Client: How does an antibody grip a site where arginines and a lysine crowd beside a loop of proline and valines? It has to accommodate both charge and grease. The target is a DUF982 domain-containing protein from Paracoccus litorisediminis.

Target: MIEISWGKPLTLVVTESGDTQKISTIEQAKYWLRKRWPVVDDARQRALAAVESAMECMLPVQVARKAFENAAQSAGFRTADLA

Starting Fv: VH: EVQLVESGGGLVKPGGSLKLSCAASGFSVRSYHISWVRQTPEKRLEWVAMISTYLGRTYYPDSVKGRFTISRDNAKNTLYLQMSSLRSEDTAMYYCARVKYLNALAYWGQGTLVTVSS VL: DIQMTQSPASQSASLGESVTITCLASQTIDENLAWYQQKPGKSPQLLIYAADDLDDGVPSRFSGSGSGTKFSFKISSLQAEDFVSYYCQQTRTISTTFGGGTKLEIK

Co-folded model of the target and the binder:
Amino acid sequence: MIEISWGKPLTLVVTESGDTQKISTIEQAKYWLRKRWPVVDDARQRALAAVESAMECMLPVQVARKAFENAAQSAGFRTADLA
Amino acid sequence: EVQLVESGGGLVKPGGSLKLSCAASGFSVRSYHISWVRQTPEKRLEWVAMISTYLGRTYYPDSVKGRFTISRDNAKNTLYLQMSSLRSEDTAMYYCARVKYLNALAYWGQGTLVTVSS
Amino acid sequence: DIQMTQSPASQSASLGESVTITCLASQTIDENLAWYQQKPGKSPQLLIYAADDLDDGVPSRFSGSGSGTKFSFKISSLQAEDFVSYYCQQTRTISTTFGGGTKLEIK
Repeated sequence: MIEISWGKPLTLVVTESGDTQKISTIEQAKYWLRKRWPVVDDARQRALAAVESAMECMLPVQVARKAFENAAQSAGFRTADLA
Repeated sequence: EVQLVESGGGLVKPGGSLKLSCAASGFSVRSYHISWVRQTPEKRLEWVAMISTYLGRTYYPDSVKGRFTISRDNAKNTLYLQMSSLRSEDTAMYYCARVKYLNALAYWGQGTLVTVSS
Repeated sequence: DIQMTQSPASQSASLGESVTITCLASQTIDENLAWYQQKPGKSPQLLIYAADDLDDGVPSRFSGSGSGTKFSFKISSLQAEDFVSYYCQQTRTISTTFGGGTKLEIK
């Protein structure tokens, strides 16, 4: 299976100790939203819909990336993509 | 080790008030979504409150909205459930529990019993 | 609110057998379902989340399946410690709800 890159990876800080997870592809983003997200809220639902639409080429990848960033903020993740 | 310890339960008359505590260790309460869940004498599990990470948004089902308030004290690493206007149907074992994934609750305390009766 | 109908309410079985417990949601919840075990006198323990993902340390004889409105929980090769109570939980909404529970008894 060939995964769809969305450009520069997004890095999530996933533990209190500062462990990180790089999210480099639409498929990785979908996996995290579906299986490893802390809560199910409106921002998560919008991000999942956007990621699924981008996988079907119905939405630009960067729109899905932005929705994912918003969901990560809403769920309380800190992003460390600059680190 | 992640631990949650509830306290403050007891016998209270209808219309009364009670404040439950949930002391956390092994993690910071500000960093996780944490819920109160009760188990009735009929063994039904009912969610009654959640506080979100960082922003501290609070959520309640209609059955307790306006009567129960969840809060936290980050300095004491403790959550609270303030209960007022208590009714007999509020009689239950009250657990605090930390969300792991997708609203699922992986870390539970041992519970504190609240009995509401005349 | 999304209602969860869990069945059966009680089940008898022998050691080494397999059992299946079912939860029905009143509306689609996609895969957002968790399963819990509760031993007498203890708090619930998470077994499965997202319908089929085992939580850390959970023995592989436990499994979950389903999506939409119908979900199944299976215990293969029942062991003595498995004869306790089980609950499903819809996790699609913050206003989460639990099934009524299933008590598993040794035959």

Consultant: Every structure and binding effect we discuss is computed, not measured. Numbering runs sequentially along each chain. Antibody residues carry VH or VL, and the rest are the target's.

Client: What does VH Y54R do? This CDR-H2 tyrosine only grazes Gly76 and Arg78.

Consultant: It is predicted to stabilize the complex, so this mutant becomes the parent, the design we build on. The arginine lies against Arg78 despite their like charges. Arginines can stack, which may offset the repulsion.

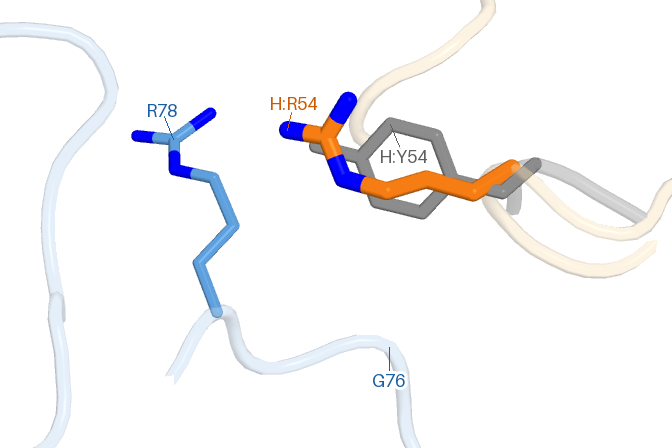
VH Y54R, with the old side chain gray, the new one orange, and target Gly76 and Arg78 blue. Only one of the repeated predictions is pictured each time, with dashes for its possible hydrogen bonds; some don't hold up in repeat predictions, and the text doesn't count them.

Client: And VH N103L? This CDR-H3 asparagine contacts Val39 and Val40 and hydrogen-bonds to the backbone of Pro38 and Val40.

Consultant: Predicted affinity is far lower. No reliable pose emerges, but leucine's side chain cannot hydrogen-bond, which may be the trouble.

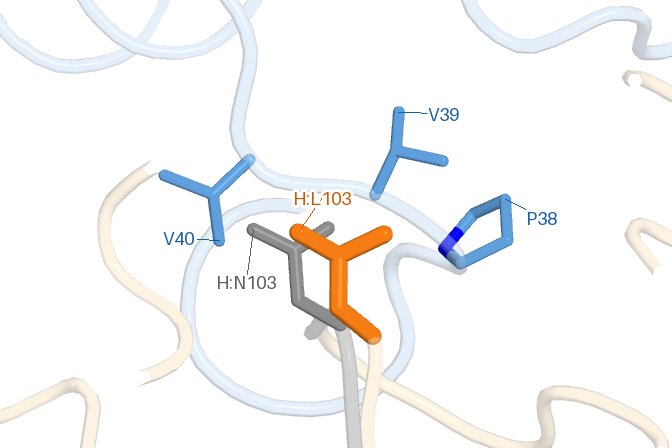
VH N103L beside target Pro38, Val39 and Val40.

Client: What about VH Y32K + N103T, replacing that asparagine and a CDR-H1 tyrosine resting against Glu16?

Consultant: The pair is predicted to be very harmful, again without a trustworthy pose. I can't separate the substitutions, though both mutants at VH 103 fit a need for asparagine's particular geometry.

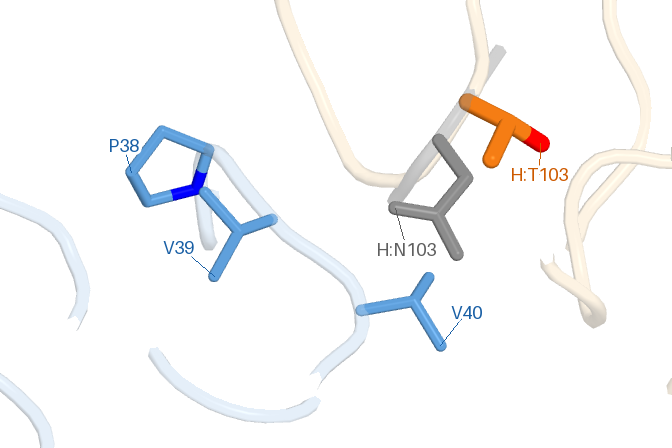
VH N103T beside target Pro38, Val39 and Val40.

Client: VH H33W changes a CDR-H1 histidine touching Val39 and Ala75. What happens?

Consultant: Predicted affinity is higher, and this becomes the parent. Tryptophan keeps both contacts and adds a hydrogen bond to the Ala75 backbone, probably because its larger ring system puts an NH within reach.

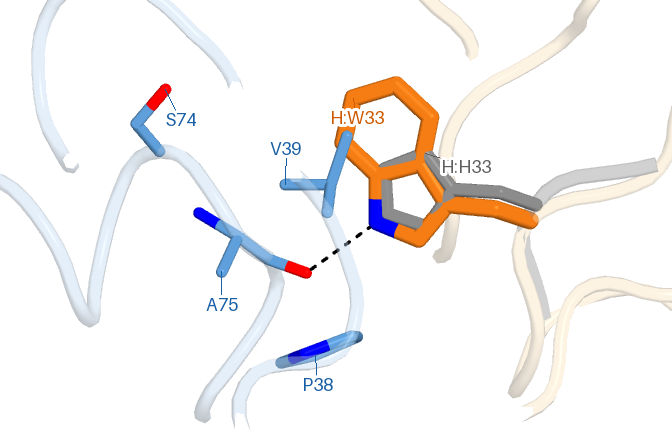
VH H33W with target Val39, Ser74 and Ala75.

Client: And VH L102T? This CDR-H3 leucine nestles among Arg34, Lys35, Trp37 and Val40, pairing its backbone with those of Trp37 and Pro38.

Consultant: That is predicted to destabilize the complex. The backbone bonds survive, but threonine's packing is limited to Val40. It seems too short and polar to fill the space.

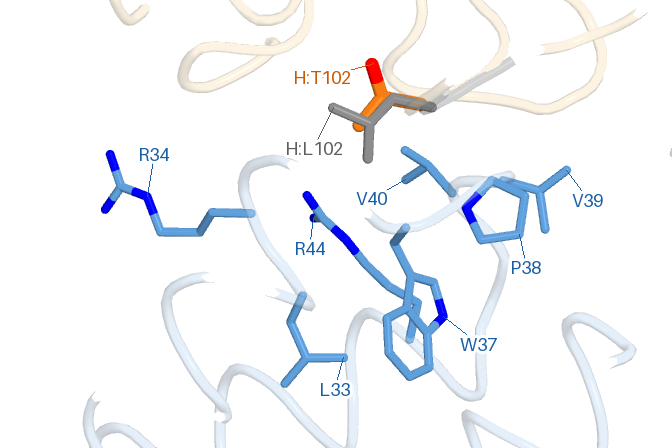
VH L102T among target Arg34, Trp37, Pro38 and Val40.

Client: How about VH F27K, at a CDR-H1 phenylalanine that just brushes Glu16?

Consultant: It is predicted to be harmful. Lysine finds no lasting partner, VH Ser28 loses its backbone hydrogen bond to Glu16, and VL Ile94 leaves Val39 and Asp41. The phenylalanine may support the shape of its loop.

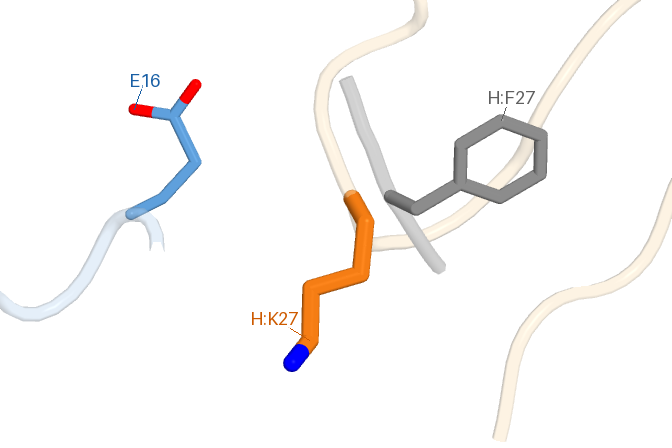
VH F27K near target Glu16.

Client: And VL D30W? That CDR-L1 aspartate hardly reaches Gln45.

Consultant: Predicted affinity is lower. Tryptophan makes no stable contact, while VH Arg54 gains a hydrogen bond to the Gly76 backbone. The contacts don't explain the decline.

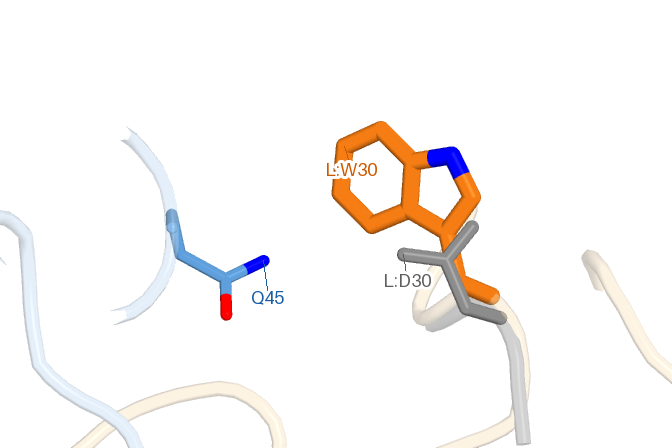
VL D30W near target Gln45.

Client: What of VH S31R + V99I? The CDR-H1 serine touches Glu16, and the CDR-H3 valine skims Pro38.

Consultant: Together they are predicted to destabilize the complex. Arginine forms a salt bridge with Glu16 and isoleucine settles against Pro38, but VL Ile94 loses Val39. The added bulk may shift the fit, though neither substitution can be singled out.

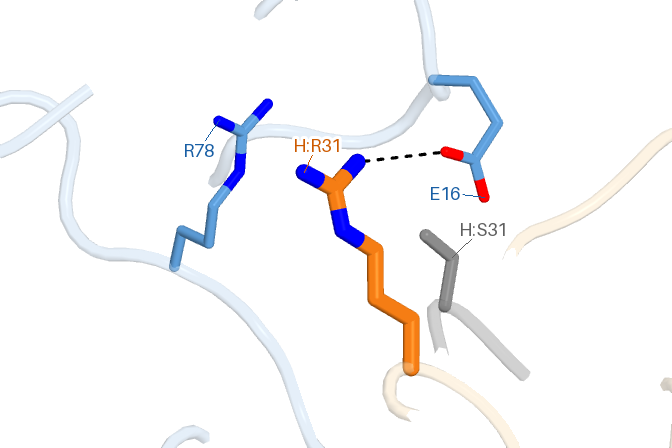
VH S31R with target Glu16 and Arg78.

Client: And VL D30P + Y49W? That is the aspartate near Gln45 again, plus a framework tyrosine hydrogen-bonded to Arg36.

Consultant: This mutant has lower predicted affinity. Tryptophan meets Arg36 without the hydrogen bond, and proline holds no contact. VL Arg92 trades Gln45 for a place near like-charged Arg44, and VL Ile94 loses Val39. Either substitution could be responsible.

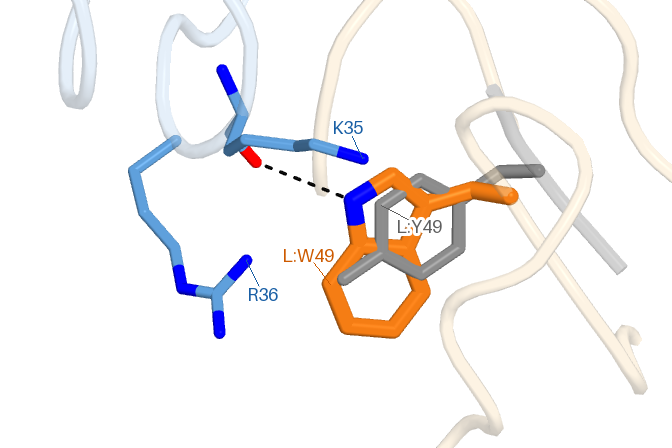
VL Y49W beside target Lys35 and Arg36.

Client: VH Y101H replaces a CDR-H3 tyrosine lying against Arg36. How does it fare?

Consultant: The substitution is predicted to be harmful. Histidine only grazes the stretch from Lys35 to Pro38, VH Leu102 loses Lys35, and VL Tyr49 loses its bond to Arg36. The larger ring probably holds Arg36 in position.

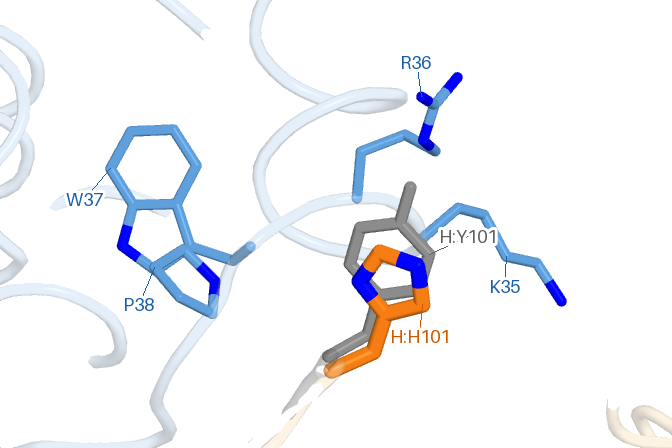
VH Y101H with target Lys35, Arg36, Trp37 and Pro38.

Client: And VH L102M + VL E31Y? Besides the leucine among Arg34, Lys35, Trp37 and Val40, it changes a CDR-L1 glutamate salt-bridged to Arg34.

Consultant: It is predicted to destabilize the complex severely. Methionine keeps leucine's contacts, while tyrosine touches Arg34 and hydrogen-bonds to its backbone and to Arg44. The salt bridge is gone, however, and VL Ile94 loses Val39 and Asp41. I suspect the missing charge, but methionine may contribute.

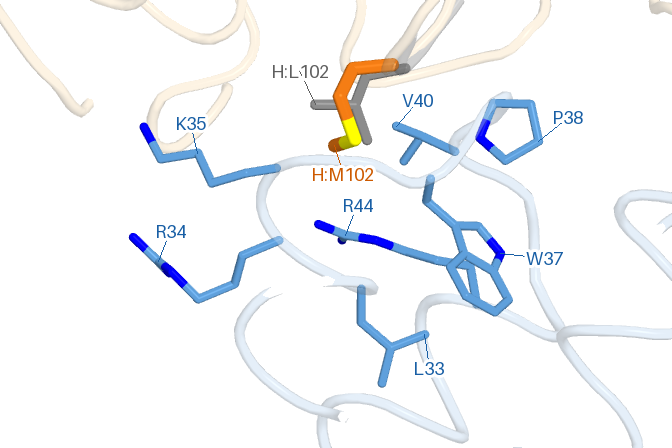
VH L102M among target Arg34, Lys35, Trp37 and Val40.

Client: What about VL N32L + D53E? The CDR-L1 asparagine brushes Val40 and Arg44, and the CDR-L2 aspartate forms a salt bridge with Lys35.

Consultant: The pair is predicted to be helpful, and both join the parent. Leucine rests against Val40, and glutamate lies along Lys35 while keeping the bridge, although VL Ile94 loses Val39. Hydrophobic contact, longer reach or both may account for the gain.

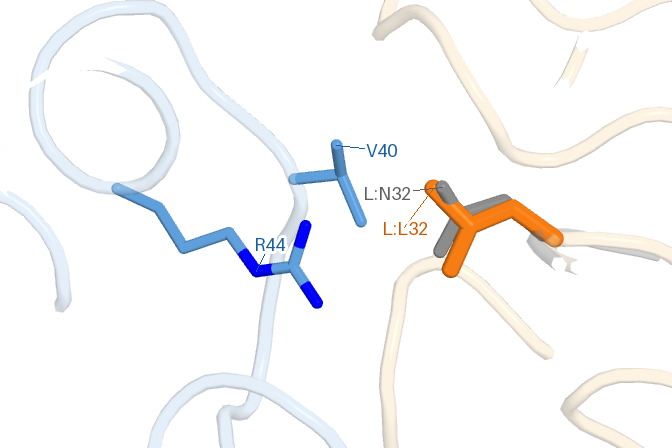
VL N32L beside target Val40 and Arg44.

Client: And VL Y49K, at the tyrosine that hydrogen-bonds to Arg36?

Consultant: Predicted affinity is lower than the parent's. Lysine has no persistent target contact, and VL Glu53 abandons Lys35 for Arg36. A positive charge probably suits this basic patch poorly, and, like tryptophan, lysine gives up the tyrosine's hydrogen bond.

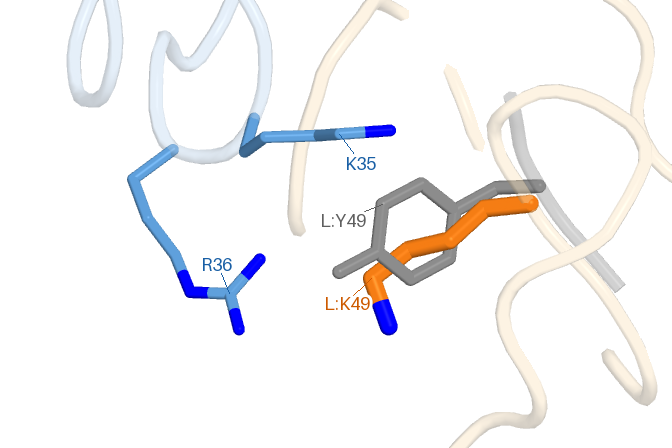
VL Y49K beside target Lys35 and Arg36.

Client: What does VL T96N do? This CDR-L3 threonine has no regular contact with the target.

Consultant: It is predicted to be harmless but no real help, so the parent stays. Asparagine doesn't engage the target either, which probably explains the indifference.

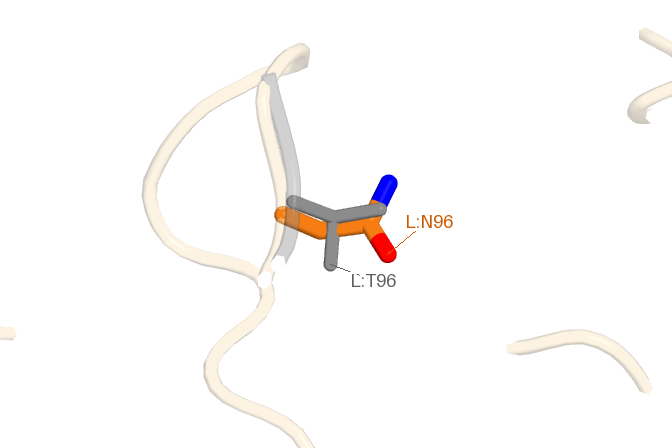
VL T96N, with no target residue close enough to draw.

Client: And VH W33Y + A106G? The tryptophan contacts Val39 and Ala75 and bonds to the latter's backbone, while the CDR-H3 alanine has no settled target contact.

Consultant: This combination is predicted to destabilize the complex. Tyrosine keeps Val39 but loses Ala75, bonding to the Ser74 backbone instead, and VH Ser31 loses Glu16. Tryptophan may fit better, or glycine, which also stays off the target, may loosen CDR-H3.

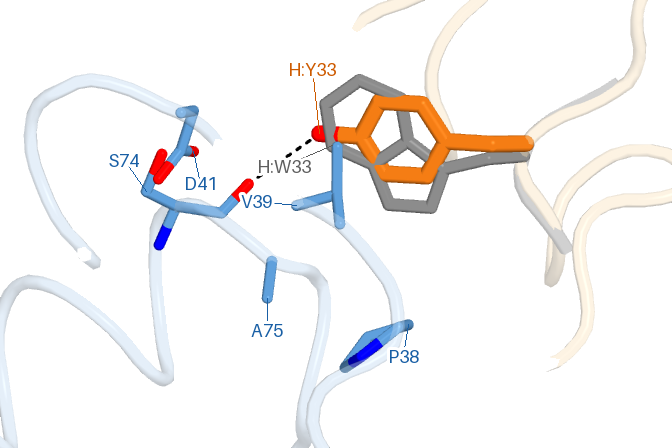
VH W33Y with target Val39, Ser74 and Ala75.

Client: Which design comes out best overall?

Consultant: The one carrying VH H33W + Y54R and VL N32L + D53E. Its predicted affinity is far higher than the starting design's, with moderate confidence in the modelled interface.

Final Fv: VH: EVQLVESGGGLVKPGGSLKLSCAASGFSVRSYWISWVRQTPEKRLEWVAMISTRLGRTYYPDSVKGRFTISRDNAKNTLYLQMSSLRSEDTAMYYCARVKYLNALAYWGQGTLVTVSS VL: DIQMTQSPASQSASLGESVTITCLASQTIDELLAWYQQKPGKSPQLLIYAADELDDGVPSRFSGSGSGTKFSFKISSLQAEDFVSYYCQQTRTISTTFGGGTKLEIK

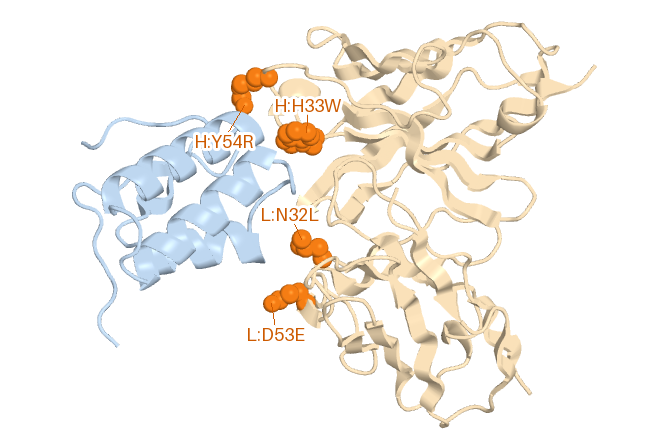
The final complex, with the target pale blue, the binder pale orange, and side chains that differ from the start as orange spheres.

Client: So what does this target want from a binder?

Consultant: The predictions favor a CDR-H3 that pairs with the backbone of Trp37 and Pro38, with VH Leu102 supplying hydrophobic bulk and VH Asn103 a hydrogen bond to Val40. Around it, they favor VH Trp33 against Val39 and Ala75, and VH Arg54 alongside Arg78. The basic patch appears to want acids and tyrosines: VL Glu31 for Arg34, VL Glu53 for Lys35, and VH Tyr101 and VL Tyr49 for Arg36. VL Leu32 covers Val40, though its benefit is seen only together with VL Glu53.

They argue against shrinking the CDR-H3 contact residues, removing those polar partners, or putting lysine at VH 27 or tryptophan at VL 30. A new salt bridge or hydrogen bond is not enough by itself, so check what the rest of the interface gives up.